Designing a minibinder for the bacterial ribonuclease P protein component

How can a small protein grip a surface that mixes positive charge, exposed backbone and nonpolar patches? This site on the bacterial ribonuclease P protein component presents all three. Its lysines and arginines need water or polar partners, its backbone calls for well-aligned hydrogen bonds, and its tyrosines and valines offer surface to bury.

Target sequence: MSESLKNSQQFGNVYKNGKSFANKYLVMYVCKNELSINRLGISVSKKVGNSVVRHRISRLIRESYRLNDSISNSGLDIVIVARAGSKGKNYSEISSALMHLAKLHKIISSSEPDRN

Starting binder, 67 residues: EDFDKNSSPMEDYLSKIIKKLKKKGKAIAKKGKAALDYVINGDDDDDDNEEKTQEYLNYLKELQALQ

Predicted starting complex, target first:
């Protein structure tokens, strides 16, 4: 079961305590939480465009995150920041950028916790 | 409704911290706005600048710790 980050305090905790990597499209922060589920927050650069353009990019990020079940569900707060370079990119480009950062964070897992 | 007003919480959150530290006279915050702009928007799309981006990310994290 996954949730979204809801307020500035939750986002701030991730920025303060998390590790971060960036590529040309995205920045990803990852911070351990005290829950059994991941939480996702999305921040889109104001230079990406107007509200319609930014909402589209946010949706592409959320869909990419939701459909990539290889990302570990091990109690992580994750913030994805869409940089100005993400303007106009399609799902495939956003998905590839997200997975690149997930690999850098070493949060991609193919092993399920089913060997107990 | 979408959350277009809150679609950039990182920029909003960190900008407030940078302003607060500058108001307190913290010299370390002098480059805060430029660092935030570089991280979010970049100067170019050259991948060989990943180290500089990481340095600015670390700097912004240090600013948060002073809050």
């Amino acid at each position: 079961m996954s949730e979204s980050l809801k307020n500035s305090q939750q986002f701030g905790n991730v920025y303060k305590n998390g590790k971060s990597f960036a590529n040309k499209y995205l920045v990803m922060y990852v911070c351990k939480n005290e829950l059994s589920i991941n939480r996702l927050g999305i921040s889109v650069s104001k230079k990406v465009g107007n509200s319609v353009v930014r909402h589209r990019i946010s949706r592409l990020i959320r869909e990419s995150y939701r459909l990539n079940d290889s990302i570990s569900n091990s109690g992580l707060d994750i913030v994805i920041v869409a940089r100005a370079g993400s303007k106009g990119k399609n799902y495939s480009e956003i998905s590839s950028a997200l997975m690149h950062l997930a690999k850098l964070h070493k949060i991609i897992s193919s092993s399920e916790p089913d060997r107990n | 409704e979408d959350f277009d007003k809150n679609s950039s919480p990182m920029e909003d959150y960190l900008s407030k911290i940078i302003k607060k530290l500058k108001k307190k006279g913290k010299a370390i915050a002098k480059k805060g706005k430029a660092a935030l702009d570089y991280v979010i928007n970049g100067d170019d799309d050259d991948d060989d600048n990943e180290e500089k981006t990481q340095e600015y990310l670390n700097y912004l994290k240090e600013l948060q710790a002073l809050q």

All structures and binding effects here come from computation rather than measurement. Each design edits the working design, the best binder so far, which changes only when a new design scores above it.

What happens when the starting binder receives p.Asp2Asn, p.Leu14Met and p.Asp48Phe together? Prediction: the combination is advantageous and becomes the working design. Loop residue Asp48 has no lasting contact, whereas Phe48 lies against target Ala22, Asn23, Lys24 and Arg83. Neither Asn2 in the opening loop nor Met14 in helix 1 holds onto the target, and binder Asp4 loses its hydrogen bond to target Ser51. Burial of the new ring is a plausible source of the gain, but no edit is tested alone.

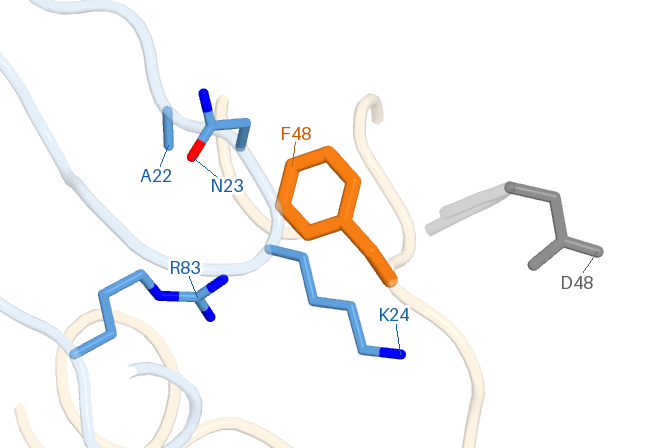
The p.Asp48Phe edit near target Ala22, Asn23, Lys24 and Arg83, with the old binder laid onto the new pose, the old side chain gray, the new one orange and target residues blue. The close-ups each come from a single predicted structure, whose polar contacts are dashed; some don't hold up in repeat predictions, and the text doesn't count them.

How does p.Met10Phe fare in helix 1? Prediction: it is tolerated, scoring about level, so Met10 stays. Both side chains nestle against target Tyr15, Tyr29 and Val81, while the backbone hydrogen-bonds to target Tyr15 and Ser43. Binder Phe3 and Met14 gain contacts with target Arg54 and Tyr15, respectively, without evident benefit.

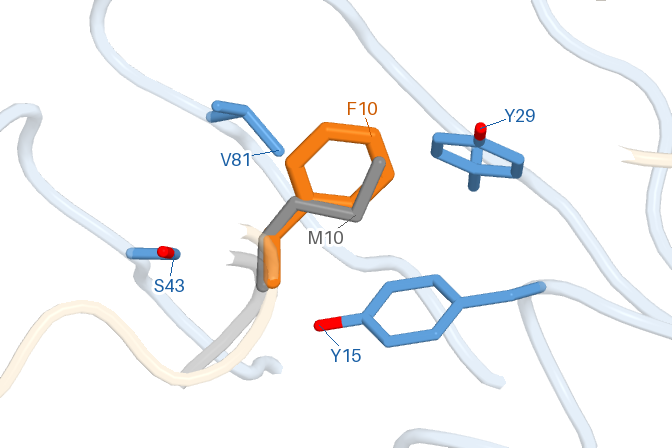
The p.Met10Phe edit with target Tyr15, Tyr29, Ser43 and Val81.

What does p.Ile40Leu do in helix 2? Prediction: it scores above the working design and is carried forward. Like isoleucine, leucine rests against target Ser45 and makes a backbone hydrogen bond with target Ala84. Binder Met14 also settles against target Tyr15. Moving the side chain's branch away from the backbone may ease the fit, though the unchanged contacts at position 40 cannot show this.

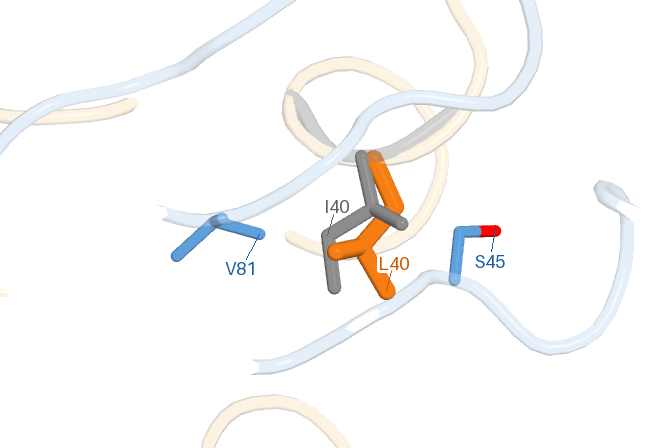
The p.Ile40Leu edit with target Ser45 and Val81.

What follows from p.Tyr38Gln, also in helix 2? Prediction: the edit is damaging and is dropped. The backbone bond to target Arg83 survives, but binder Ser7 and Ser8 lose their hydrogen bonds to target Val44, and Ser8 leaves target Lys46. New contacts from binder Phe3 and Ser7 to target Arg54, and from Phe3 to target Ser51, apparently fail to compensate. The tyrosine may support the binder's shape, influencing the opening loop indirectly.

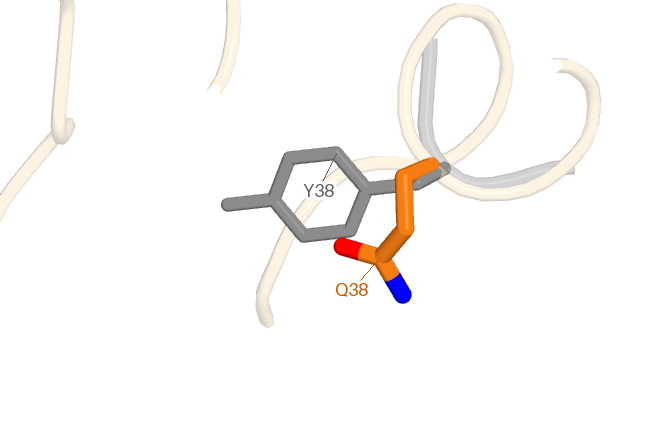
The p.Tyr38Gln edit, with no target residue close enough to draw.

How does the neighboring position respond to p.Val39Tyr? Prediction: the design falls far below the working design, and Val39 stays. Tyrosine keeps valine's backbone bond to target Arg83, reaches target Val27 and Tyr29, and hydrogen-bonds to the latter. Binder Asp37 even gains a salt bridge with target Lys47. However, binder Met10 loses its bond to target Tyr15, and binder Gln54 and Leu57 lose hold of target Ser20. The bulky ring seems to gain its contacts by displacing its neighbors.

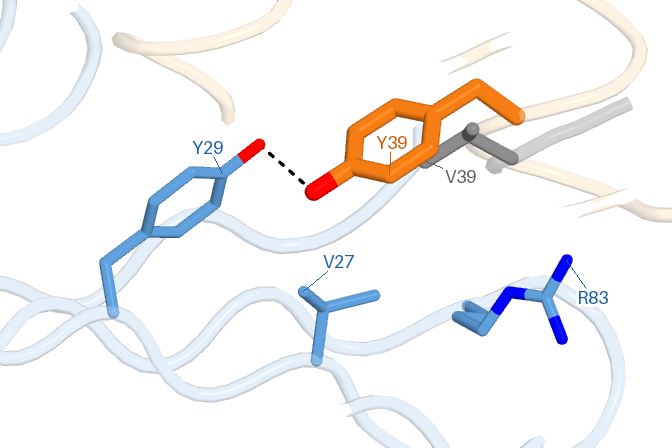
The p.Val39Tyr edit with target Val27, Tyr29 and Arg83.

What does p.Met10Phe do now that the binder carries Leu40? Prediction: here it is advantageous and joins the working design. Its partners remain target Tyr15, Tyr29, Val81 and Ser43. A rigid aromatic ring is chemically suited to this tyrosine-lined patch, and Leu40 may help it fit, but the contacts do not explain why the same edit was neutral earlier.

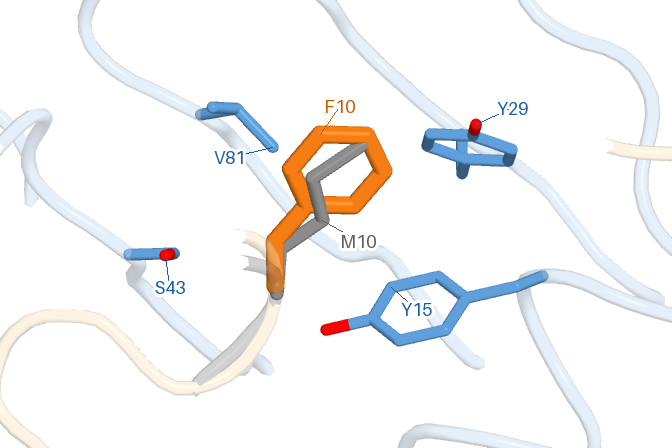
The p.Met10Phe edit with target Tyr15, Tyr29, Ser43 and Val81.

What is the effect of p.Phe3Val in the opening loop? Prediction: it is tolerated without gain, so Phe3 remains. Neither residue has a persistent target contact, so shrinking the side chain presumably costs little.

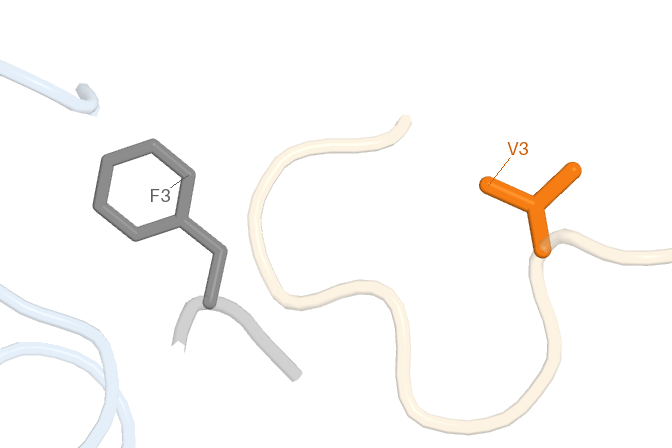
The p.Phe3Val edit, with the old binder laid onto the new pose and no target residue close enough to draw.

How does p.Val39Ala compare? Prediction: it scores below the working design and is set aside. The backbone bond to target Arg83 persists, but binder Phe48 loses contact with that arginine. With both tyrosine and alanine faring worse, valine appears to supply about the right volume to support the surrounding interface.

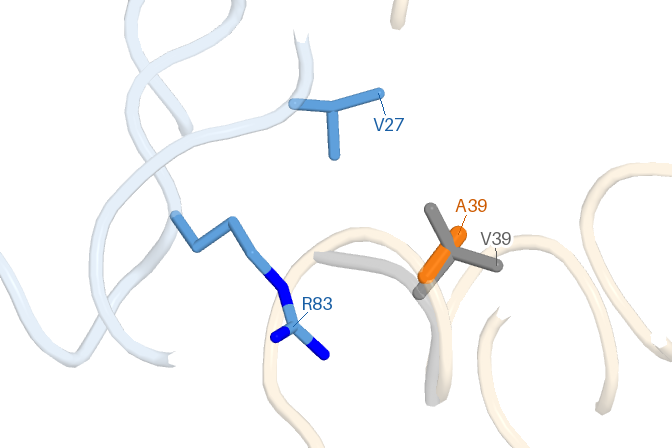
The p.Val39Ala edit with target Val27 and Arg83.

What comes of p.Phe10Trp? Prediction: it is damaging, and Phe10 is retained. Tryptophan keeps phenylalanine's contacts with target Tyr15, Tyr29, Val81 and Ser43 and adds a hydrogen bond to Tyr29. The larger ring may crowd a space that accommodates methionine and phenylalanine, at a cost the extra bond cannot repay.

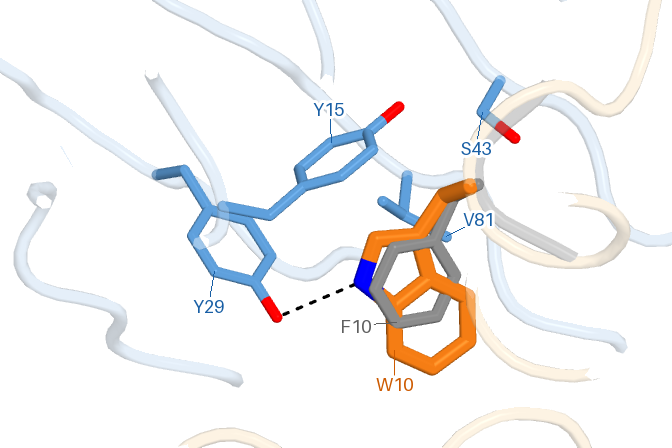
The p.Phe10Trp edit with target Tyr15, Tyr29, Ser43 and Val81.

And p.Phe3Tyr? Prediction: the design scores about the same, leaving the working design unchanged. Tyrosine, like phenylalanine and valine here, finds no stable partner on the target, which suggests that this position contributes little.

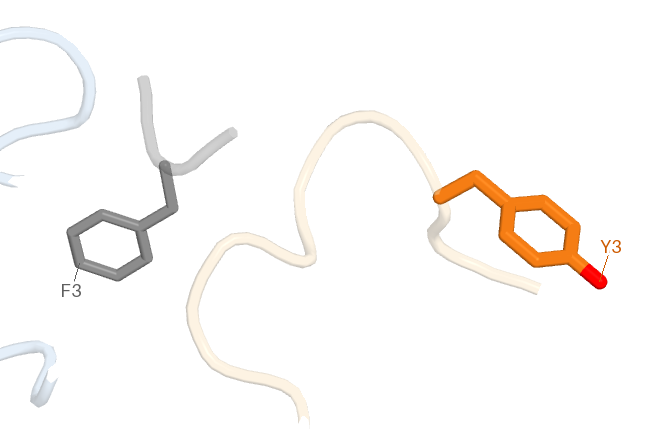
The p.Phe3Tyr edit, with the old binder laid onto the new pose and no target residue close enough to draw.

What happens with p.Ser7Ala, p.Leu40Lys and p.Leu57Phe combined? Prediction: the set is severely damaging and is discarded. The binder can no longer be placed reliably, so its new contacts are unknown. Alanine lacks the hydroxyl with which loop residue Ser7 can bond to target Arg54. Lysine brings positive charge to an already basic site, where Leu40 meets target Ser45, and phenylalanine adds bulk where Leu57 in helix 3 meets target Val27. Any of these could be responsible.

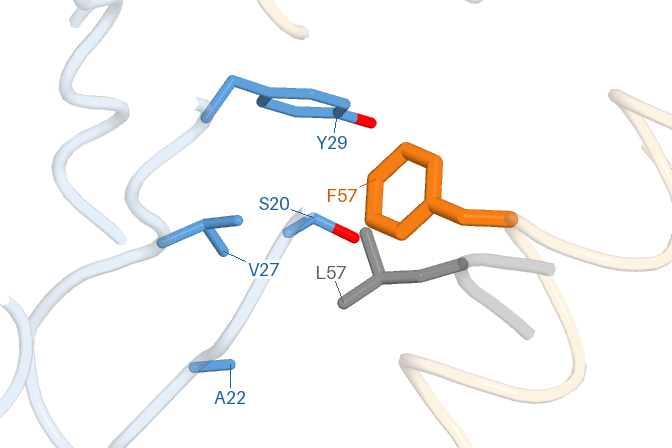
The p.Leu57Phe edit near target Ser20, Ala22, Val27 and Tyr29, with the variant laid onto the earlier design's pose.

How about p.Tyr38Arg, p.Phe48Lys and p.Thr53Ala together? Prediction: this design scores far below the working design and is not kept. Its placement is too uncertain to assign contacts. Beforehand, Tyr38 bonds through its backbone to target Arg83, Phe48 covers target Ala22, Asn23, Lys24 and Arg83, and Thr53 in helix 3 grazes Ala22 and Arg83. Trading rings for positive charges near these basic residues could both remove packing and add repulsion, but the individual effects cannot be separated.

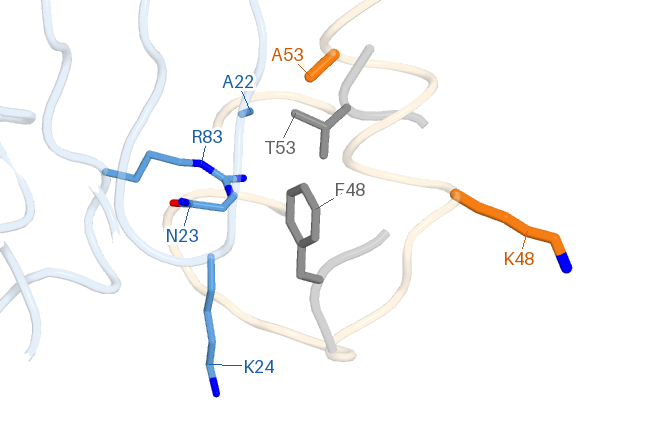
The p.Phe48Lys and p.Thr53Ala edits near target Ala22, Asn23, Lys24 and Arg83, with the variant laid onto the earlier design's pose.

What does p.Gln64Asn do in helix 3? Prediction: it is tolerated but brings no advantage, so Gln64 stays. Glutamine hydrogen-bonds to the backbone of target Gly12 and Lys16 and leans on target Tyr15 and Lys16. The shorter asparagine keeps only the packing against Lys16, and binder Phe48 slips off target Arg83. These bonds may be worth little because water can replace them.

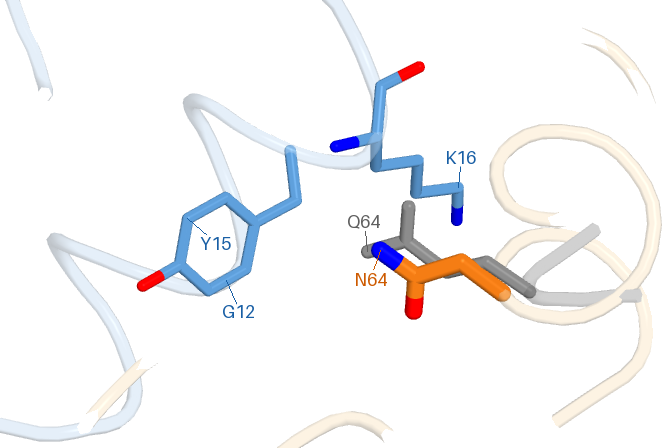
The p.Gln64Asn edit with target Gly12, Tyr15 and Lys16.

What is the result of p.Glu11Thr in helix 1? Prediction: it is strongly damaging, and Glu11 remains. Glutamate lies along target Lys46 and hydrogen-bonds to its backbone, whereas threonine makes no lasting contact. The binder shifts, with its Ser7 losing the bond to target Arg54 and its Ser8 releasing target Val44 and Lys46. Glutamate's reach and negative charge probably anchor this whole stretch.

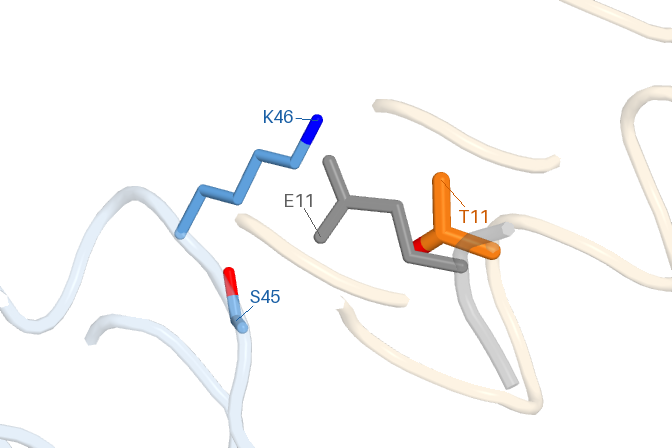
The p.Glu11Thr edit with target Ser45 and Lys46.

How do p.Asn2Thr, p.Phe10Trp and p.Thr53Asn fare as a group? Prediction: they score below the working design, and none is adopted. Position 2 remains free of the target, and Trp10 again adds a bond to target Tyr29. Where Thr53 only brushes the surface, Asn53 contacts target Ala22 and hydrogen-bonds to target Arg83. Tryptophan is damaging on its own and could account for the decline, leaving the value of the other edits unresolved.

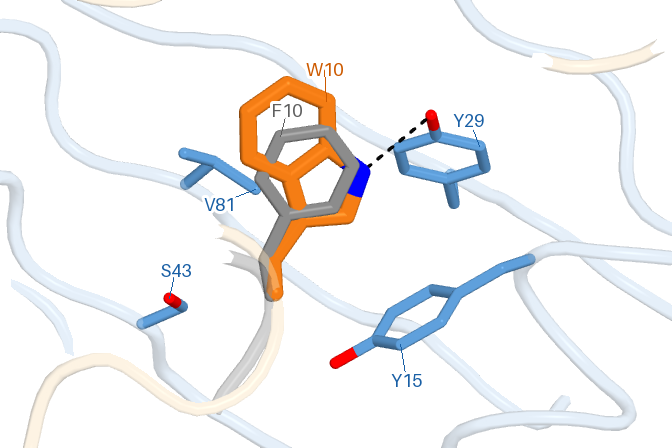
The p.Phe10Trp edit with target Tyr15, Tyr29, Ser43 and Val81.

What does p.Glu11Ile do? Prediction: the design lands far below the working design and is dropped. Isoleucine only skims target Ser43 through Lys46 and cannot make glutamate's hydrogen bond. Binder Ser7 loses target Arg54, binder Ser8 loses target Lys46, and the salt bridge from binder Asp12 to Lys46 disappears. Threonine and isoleucine are both uncharged and branched near the backbone, so lost charge, shorter reach and poorer helix fit could all contribute.

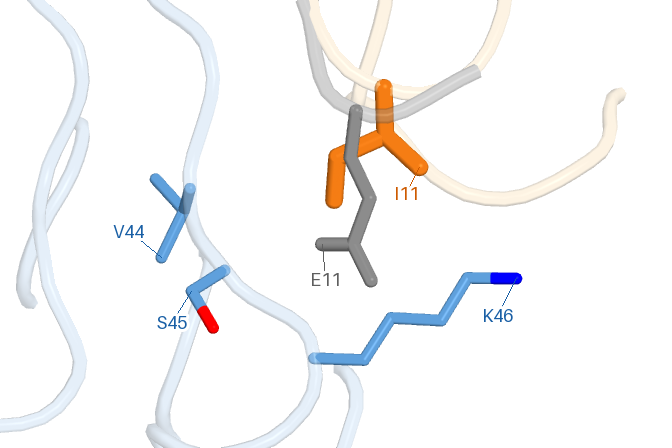
The p.Glu11Ile edit with target Val44, Ser45 and Lys46.

The best design overall carries p.Asp2Asn, p.Met10Phe, p.Leu14Met, p.Ile40Leu and p.Asp48Phe. It is predicted to score far above the starting binder, with a confidently modelled interface.

Final sequence: ENFDKNSSPFEDYMSKIIKKLKKKGKAIAKKGKAALDYVLNGDDDDDFNEEKTQEYLNYLKELQALQ

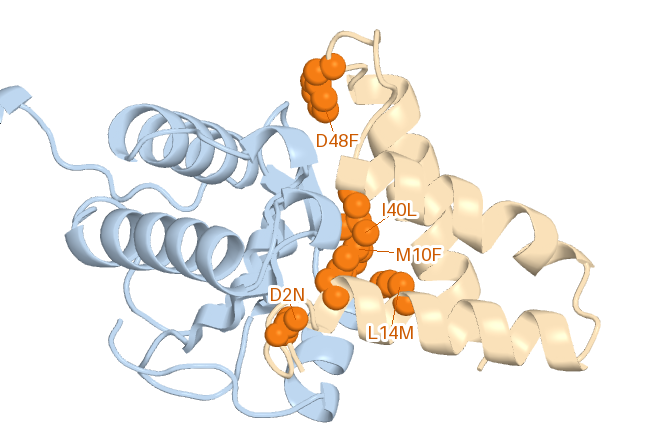
The final complex, with the target pale blue, the binder pale orange and side chains that differ from the start as orange spheres.

For this target, the predictions favor a polar anchor beside closely fitted nonpolar side chains. The anchor is binder Glu11 at target Lys46, accompanied by Asp12's salt bridge and the bonds from Ser7 and Ser8 to target Val44 and Arg54. Binder position 10 favors phenylalanine against target Tyr15, Tyr29 and Val81, at least alongside Leu40. In helix 2, whose backbone bonds to target Arg83 and Ala84, the preferred residues are Tyr38, Val39 and Leu40. Binder Phe48 covers the patch around target Lys24 and Arg83, though its benefit is seen only in combination. Binder positions 3 and 64 accept the substitutions tried.

The predictions argue against threonine or isoleucine at binder position 11, tryptophan at 10, glutamine at 38, and tyrosine or alanine at 39. Added positive charge near the target's basic residues is also suspect, on the evidence of combined edits only. An extra hydrogen bond is not expected to help when the side chain that makes it disturbs the surrounding fit.